Designing a nanobody against a cyanobacterial I42 protease inhibitor

A tryptophan stood out at this binding site, its broad ring carried on a helix right next to a glutamate, with most of the remaining surface formed by strands. It belonged to the target, a protease inhibitor I42 family protein from Cyanophyceae.

The target sequence: MSEITLTQADNGRTIDIWVGDRLDVNLRENPTTGFQWGIDQNNDEVLRVEGAEYISPTTSPIGGAGQRTFTFIGQQSGTAELRLKLWREWQGESSVVERFTVTIQVHD

The starting binder, a 113-residue nanobody: EVQLVESGGGVVQPGGSLRLSCVASRISFRHNDHAWYRQTPGNQRDWLATIKPGDGIGYADSVKGRFTVSRDNAKNTVYLQMNSLRPEDTALYYCRDVILDYWGQGTLVTVSS

In silico complex, binder last:
């Protein structure tokens, strides 16, 4: 079991992991704007989501961003196109202001 | 696996009240936005209310003043208190983890005389 961590710099990449590997996706999120990251598309059979956690900055100046971390486990060999979006869900899809997309290839 | 389970639906007369519950397993409502939606036979899910971590709450205009969302983090449960129910509130009611995009199976509310 390995741990892999992605950030916004990995947007658009193809990432290879093994079944049982842990994948964390760490994205900046600024709660003062009302926008939050959410899953737009994933193949749960291949890449199982374990959770998402927001960690606010403890010492950042006003306007500092916190971090949203999505955690996944490689569930089954195959390919998952993981798409995340930064939006206000009550305003619907037209509110999306940023996207994060990676292709995850899970090997057994 | 993550599961959201709604309960509390039923048949009620106009002007009546119901309280819906949504219990989650394997995730904590404490850290994610959670929302209530409803769906009528037109096959469209309409947003009703969202409760954010901390104390942020928003409501759709159609239910503001009549519906109240709340959370009990110790029970990992979100509630929707529905008062002054009208026949047009008849629908299948869903809770959703907005961050992870998980939905419950829904609980039916019927408002009729």
């Amino acid at each position: 079991m390995s741990e892999i961590t992605l950030t916004q710099a990995d947007n658009g990449r193809t990432i290879d992991i093994w079944v049982g590997d842990r994948l964390d996706v760490n994205l900046r999120e600024n709660p003062t704007t009302g926008f939050q990251w959410g899953i737009d598309q994933n193949n749960d059979e291949v890449l199982r989501v374990e959770g998402a956690e927001y960690i606010s900055p403890t010492t950042s100046p006003i306007g500092g961003a916190g971090q949203r971390t999505f955690t996944f486990i490689g569930q089954q060999s195959g390919t998952a196109e993981l798409r995340l979006k930064l939006w206000r869900e009550w305003q619907g899809e037209s509110s999306v202001v940023e996207r994060f997309t990676v292709t995850i290839q899970v090997h057994d | 696996e993550v599961q959201l389970v709604e309960s509390g639906g039923g048949v009620v007369q106009p002007g009546g009240s119901l309280r819906l519950s949504c219990v989650a397993s394997r995730i904590s409502f404490r850290h994610n936005d959670h929302a209530w939606y409803r769906q009528t036979p037109g096959n469209q899910r309409d947003w009703l209310a969202t409760i954010k971590p901390g104390d942020g709450i928003g409501y759709a205009d159609s239910v503001k003043g009549r519906f109240t969302v709340s959370r009990d983090n110790a029970k990992n449960t979100v509630y929707l208190q529905m008062n002054s129910l009208r026949p047009e509130d008849t629908a299948l009611y869903y809770c959703r983890d907005v961050i992870l995009d998980y939905w419950g199976q829904g609980t039916l509310v019927t408002v009729s005389s």

Every structure and change in binding described here was predicted by computation, and none was measured. Residues are numbered sequentially along each chain, not by an antibody scheme.

At the start, the binder's framework Trp47 and CDR2 Lys52 rested against that tryptophan, target Trp90, while its Thr50 and Val98 met target Glu89. In CDR3, Ile99 paired its backbone with that of target Ile39, and Leu100 and Tyr102 lay across the strands. A script chose the substitutions, always applying them to the current lead, the best design so far.

In trial 1, Asp33Glu/Ile99Lys was predicted to hinder binding. Asp33 in CDR1 had hydrogen-bonded to target Gln36, and Ile99 had nestled against target Gln36 and Phe70. The variant could not be placed reliably, so a poor fit for lysine's charge beside that ring was only a guess.

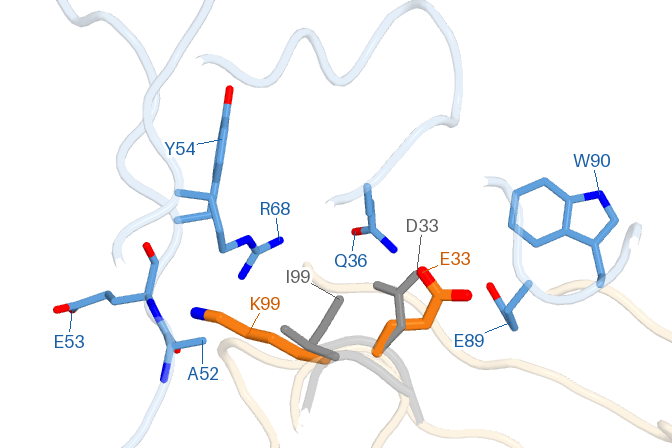
Asp33Glu/Ile99Lys overlaid on the earlier pose near target Gln36, Arg68 and Glu89, with old side chains gray, new ones orange and target residues blue. Throughout, dashed lines are the polar contacts of just the one model drawn; only those that persist from model to model count as bonds in the text.

With His31Arg/Ile99Ser/Asp101Leu in trial 2, the modelled binder appeared to hold the target less tightly. His31 and Asp101 had only grazed the surface, so losing the bulk of Ile99 was a plausible cause, but again there was no trustworthy pose to check.

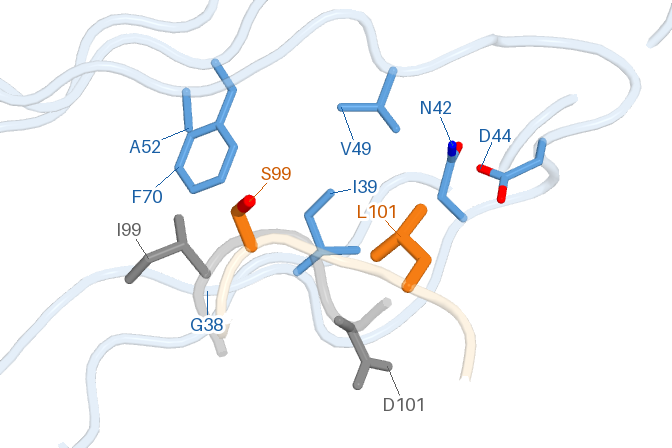
Ile99Ser and Asp101Leu overlaid on the earlier pose, near target Ile39, Val49 and Phe70.

In the His31Phe/Ile99Thr variant of trial 3, predicted binding was about as strong as in the current lead. Phe31 leaned on target Glu53 and bonded through its backbone to target Arg68. Thr99 kept the backbone pairing and the contact with target Phe70, and added a hydrogen bond to target Gln36. These contacts brought no clear gain, and the starting design stayed.

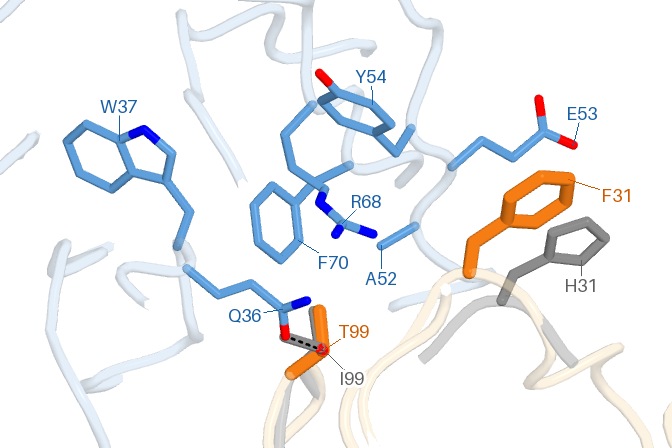
His31Phe/Ile99Thr among target Gln36, Glu53, Arg68 and Phe70.

In trial 4, Asp33Asn/Gly58Lys helped predicted binding. Asp33 had sat close to another negative charge, target Glu89, whereas neutral Asn33 hydrogen-bonded to both that glutamate and target Gln36. In CDR2, Lys58 reached target Trp90, where glycine had made no steady contact. Relief of repulsion, better cover for the ring, or both could explain the gain, and the pair was carried forward.

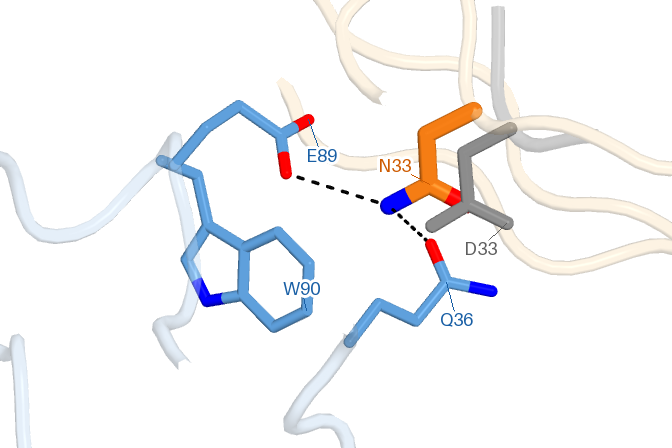
Asp33Asn beside target Gln36, Glu89 and Trp90.

With Leu100Trp/Tyr102Met in trial 5, the binder was predicted to bind less tightly. Leu100 had touched target Gly51, and tryptophan spread onto target Val49 and Ala52 as well. Met102, however, gave up tyrosine's hold on that valine, and binder Asn33 lost its bond to target Gln36. The larger ring apparently did not repay those losses.

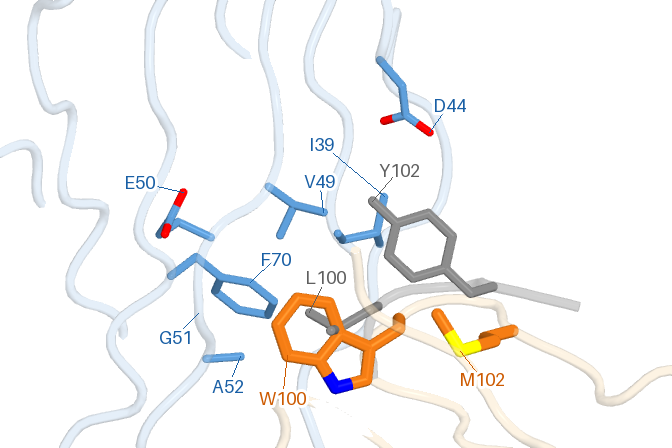
Leu100Trp/Tyr102Met near target Val49, Gly51 and Ala52.

In the Pro53Ser/Asp101Asn variant of trial 6, computed binding was far stronger, making it the current lead. Where Asp101 had only brushed target Ile39, Asn101 settled against it and hydrogen-bonded to its backbone. An amide can donate a hydrogen bond, which a charged aspartate cannot, and that may suit an exposed strand. Ser53 made no lasting contact, though removing a proline from CDR2 could also have mattered.

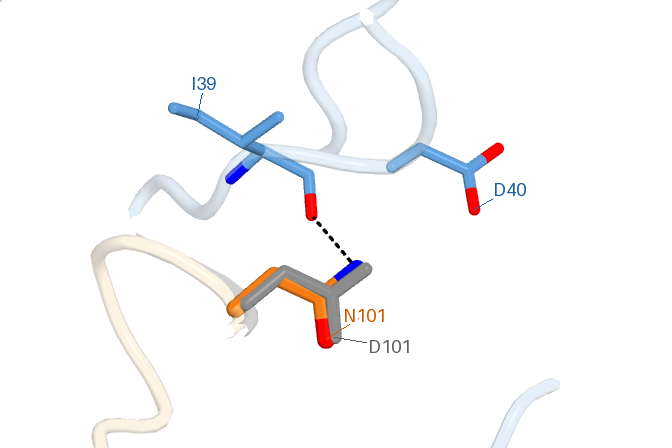
Asp101Asn beside target Ile39 and Asp40.

In trial 7, Lys52Leu/Ile99Thr was predicted to help binding, and both substitutions were kept. Leu52 took over lysine's contact with target Trp90, offering the ring a wholly nonpolar partner. Thr99 no longer pressed on target Gln36 but still met target Ile39 and Phe70. CDR1 also gained contacts, with Ser28 and His31 bonding to the backbones of target Ala52 and Tyr54, respectively. Since Thr99 had also appeared in a neutral trial, its own share was uncertain.

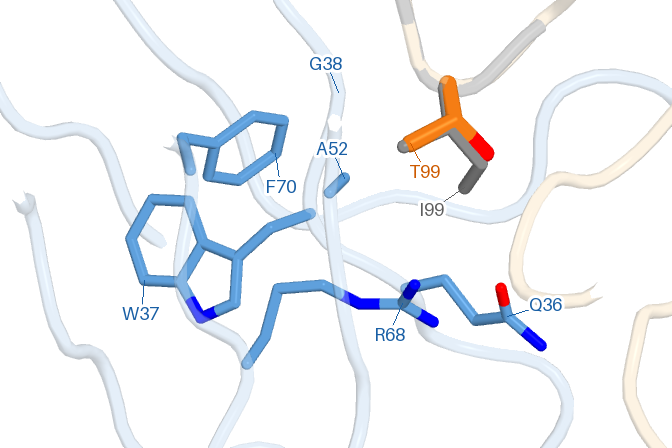
Ile99Thr near target Gln36, Trp37 and Phe70.

With Arg96Thr/Thr99Arg/Asn101Lys in trial 8, the modelled binder held on far less tightly. Removing Arg96 from CDR3 broke a salt bridge to target Glu89, and Arg99 brought a positive charge close to target Arg68. Lys101 bonded to the backbone of target Asp40 instead of Ile39, and the recent CDR1 bonds disappeared. Any of these could have contributed.

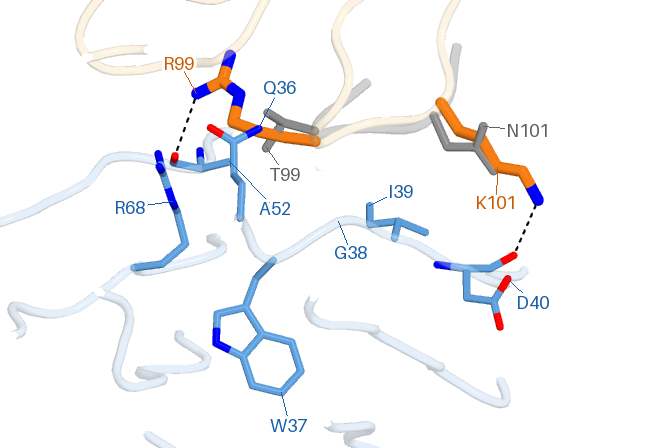
Thr99Arg and Asn101Lys among target Ile39, Asp40, Ala52 and Arg68.

In the Thr99Ile/Asn101Trp variant of trial 9, predicted binding was far weaker than in the current lead. Ile99 regained its contact with target Gln36, while Trp101 lay on target Ile39 and Gln41 without asparagine's backbone bond. Isoleucine had served in earlier leads, so suspicion fell more on position 101, although the CDR1 bonds to target Ala52 and Tyr54 were lost too.

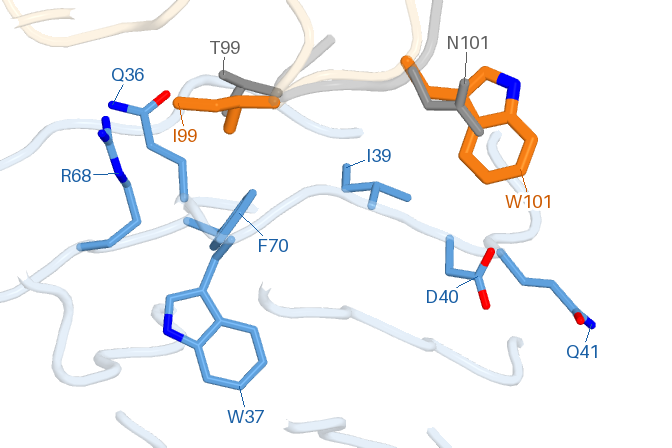
Thr99Ile/Asn101Trp near target Gln36, Ile39, Gln41 and Phe70.

In trial 10, His31Met/Asn101His severely hindered computed binding. Met31 still touched target Tyr54 but lost histidine's bond to its backbone and the contact with target Glu53. His101 likewise touched target Ile39 without bonding to it. Together they suggested that contact alone was a poor replacement for these hydrogen bonds.

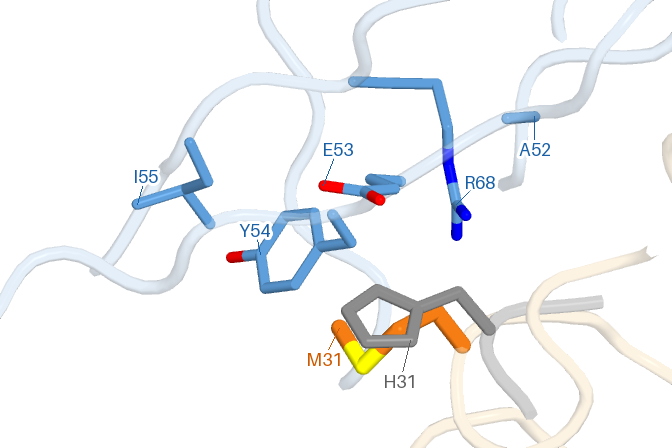
His31Met beside target Glu53, Tyr54 and Arg68.

With Ser28Asp/Asn33Tyr in trial 11, the binder was expected to bind less tightly. Asp28 lost serine's bond to the backbone of target Ala52, and Tyr33 rested on target Gln36 without asparagine's hydrogen bond. The small, neutral originals seemed better matched to these polar partners.

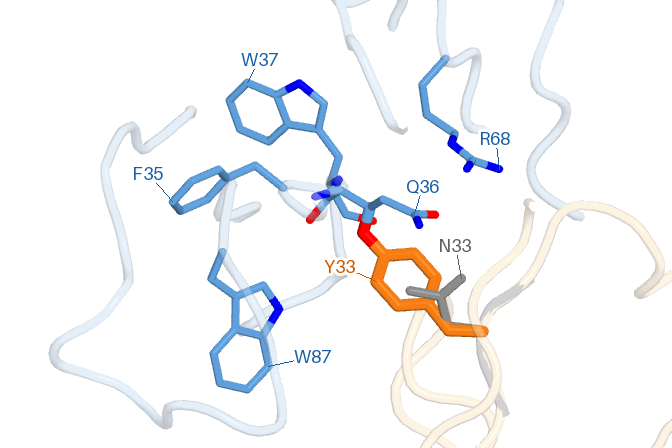
Asn33Tyr near target Phe35, Gln36 and Trp87.

In the Arg96Pro/Leu100Tyr variant of trial 12, the modelled association was far weaker than in the current lead. Tyr100 gained a bond to the backbone of target Ala52 but left target Phe70. Pro96 erased the salt bridge to target Glu89, and binder Tyr37 stopped pressing on that glutamate. Proline may also have distorted the base of CDR3.

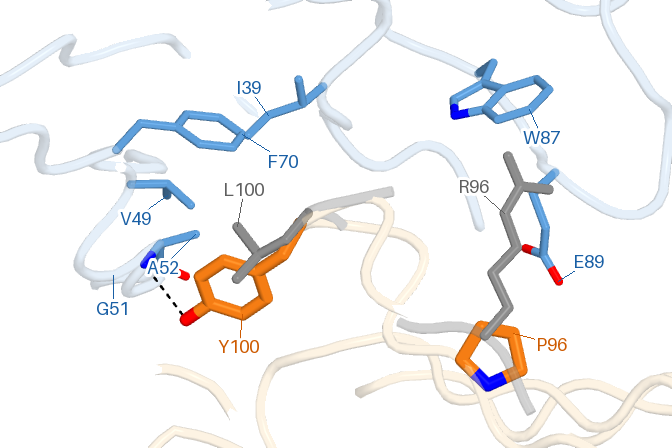
Arg96Pro/Leu100Tyr among target Val49, Ala52, Phe70 and Glu89.

In trial 13, His31Phe/Gly54Asn/Gly56Asp helped predicted binding, and the variant became the current lead. Phe31 lost histidine's bond to target Tyr54 but still lay against it and target Glu53, while its own backbone now bonded to target Gln36 as well as Arg68. Binder Asn101 added a bond to the backbone of target Asp40. Asn54 and Asp56 in CDR2 had no steady partners, so contacts did not explain any part they played.

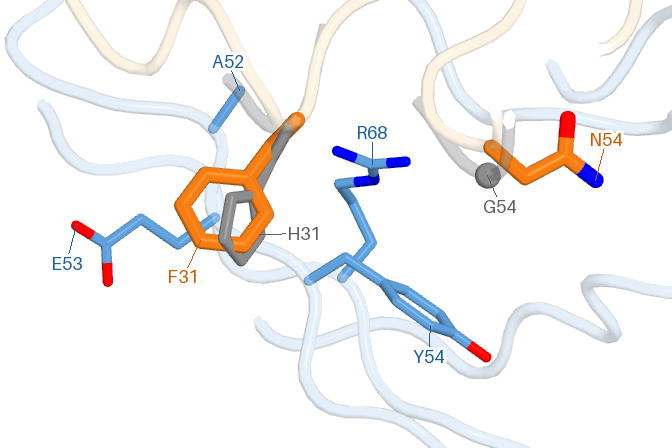
His31Phe and Gly54Asn, shown with target Glu53, Tyr54 and Arg68.

With Phe31Tyr/Leu100Ile in trial 14, the modelled binder appeared to bind less tightly. Tyr31 reproduced phenylalanine's contacts, and Ile100 sat more snugly on target Ile39 and Val49 than leucine had, so local contacts did not explain the loss. The cause may have been indirect, as binder Asn101 lost its bond to target Asp40 and binder Arg26 approached the like-charged target Arg48.

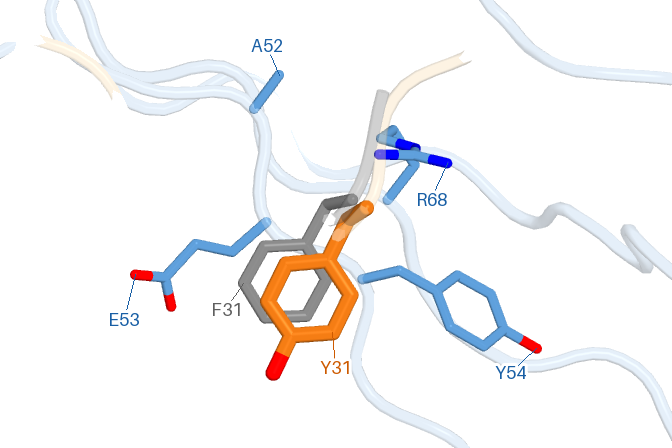
Phe31Tyr beside target Glu53, Tyr54 and Arg68.

In the Asn33Tyr/Thr50Ile variant of trial 15, computed binding was far weaker than in the current lead. Tyr33 kept the hydrogen bond to target Gln36 this time. Ile50, lacking threonine's hydroxyl, replaced a hydrogen bond to target Glu89 with nonpolar contact, and binder Tyr37 again eased off that glutamate. Covering a carboxylate while removing one of its partners was probably costly.

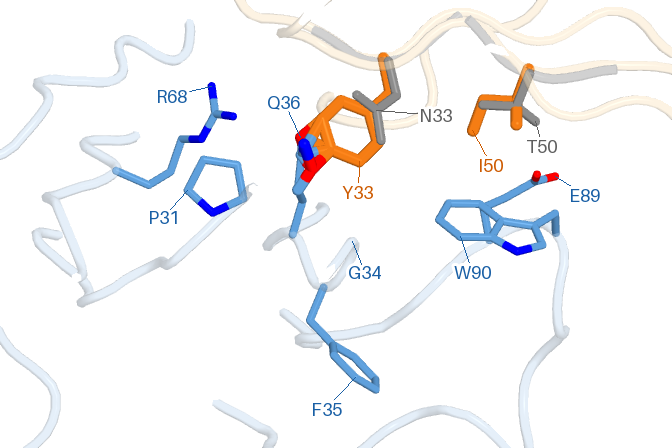
Asn33Tyr/Thr50Ile near target Gln36, Glu89 and Trp90.

In trial 16, Phe31Tyr/Asn33Phe was predicted to hinder binding. Phe33 spread over target Pro31, Gly34 and Gln36, but its ring could not supply asparagine's hydrogen bond. Binder Tyr31 lacked the earlier backbone bond to target Gln36 and the contact with target Glu53. Depriving that glutamine of polar partners was a likely cause.

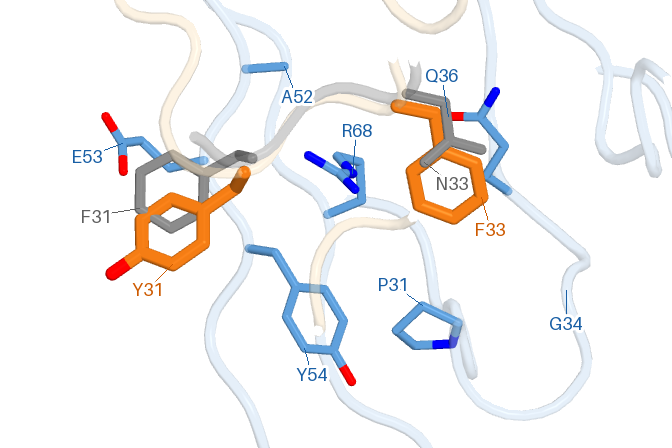
Phe31Tyr/Asn33Phe among target Pro31, Gly34, Gln36 and Tyr54.

The best design overall came from trial 13 and was predicted, with a confident interface, to bind far better than the start. It carried His31Phe/Asp33Asn/Lys52Leu/Pro53Ser/Gly54Asn/Gly56Asp/Gly58Lys/Ile99Thr/Asp101Asn.

Its sequence: EVQLVESGGGVVQPGGSLRLSCVASRISFRFNNHAWYRQTPGNQRDWLATILSNDDIKYADSVKGRFTVSRDNAKNTVYLQMNSLRPEDTALYYCRDVTLNYWGQGTLVTVSS

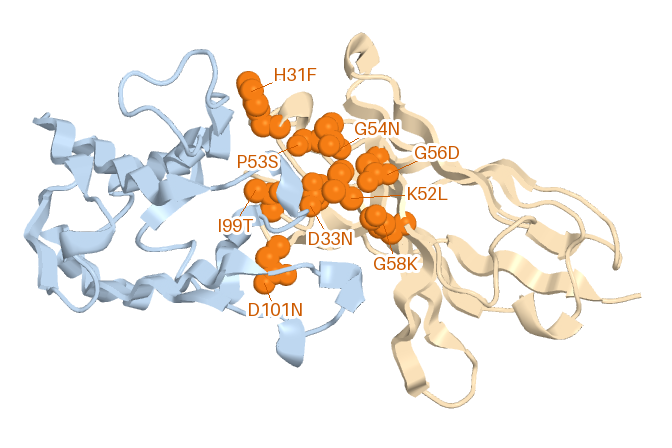
The whole final complex, with the target pale blue, the binder pale orange and side chains that differ from the start as orange spheres.

Because substitutions always came in groups, the preference at any one position remained an inference. At the helix, the predictions favored surrounding target Trp90 with the nonpolar surfaces of binder Trp47, Leu52 and the long stem of Lys58. They favored hydrogen-bond donors for target Glu89, supplied by binder Tyr37 and Thr50, and keeping Arg96, although its salt bridge came and went.

Along the strands, they favored a branched, uncharged residue at binder position 99, threonine in the best design, pairing with the backbone of target Ile39 and touching target Phe70. Small, neutral polar side chains suited three other binder positions: Asn101 for the backbone of target Ile39 and Asp40, Asn33 for target Gln36, and Ser28 for target Ala52. Aromatic rings fitted at binder Phe31, against target Glu53 and Tyr54, and at Tyr102, against target Asp44 and Val49. The predictions ran against binders with an acid or an aromatic ring at 33, a positive charge at 99, isoleucine at 50, a replacement for Leu100, or a larger residue in place of Asn101.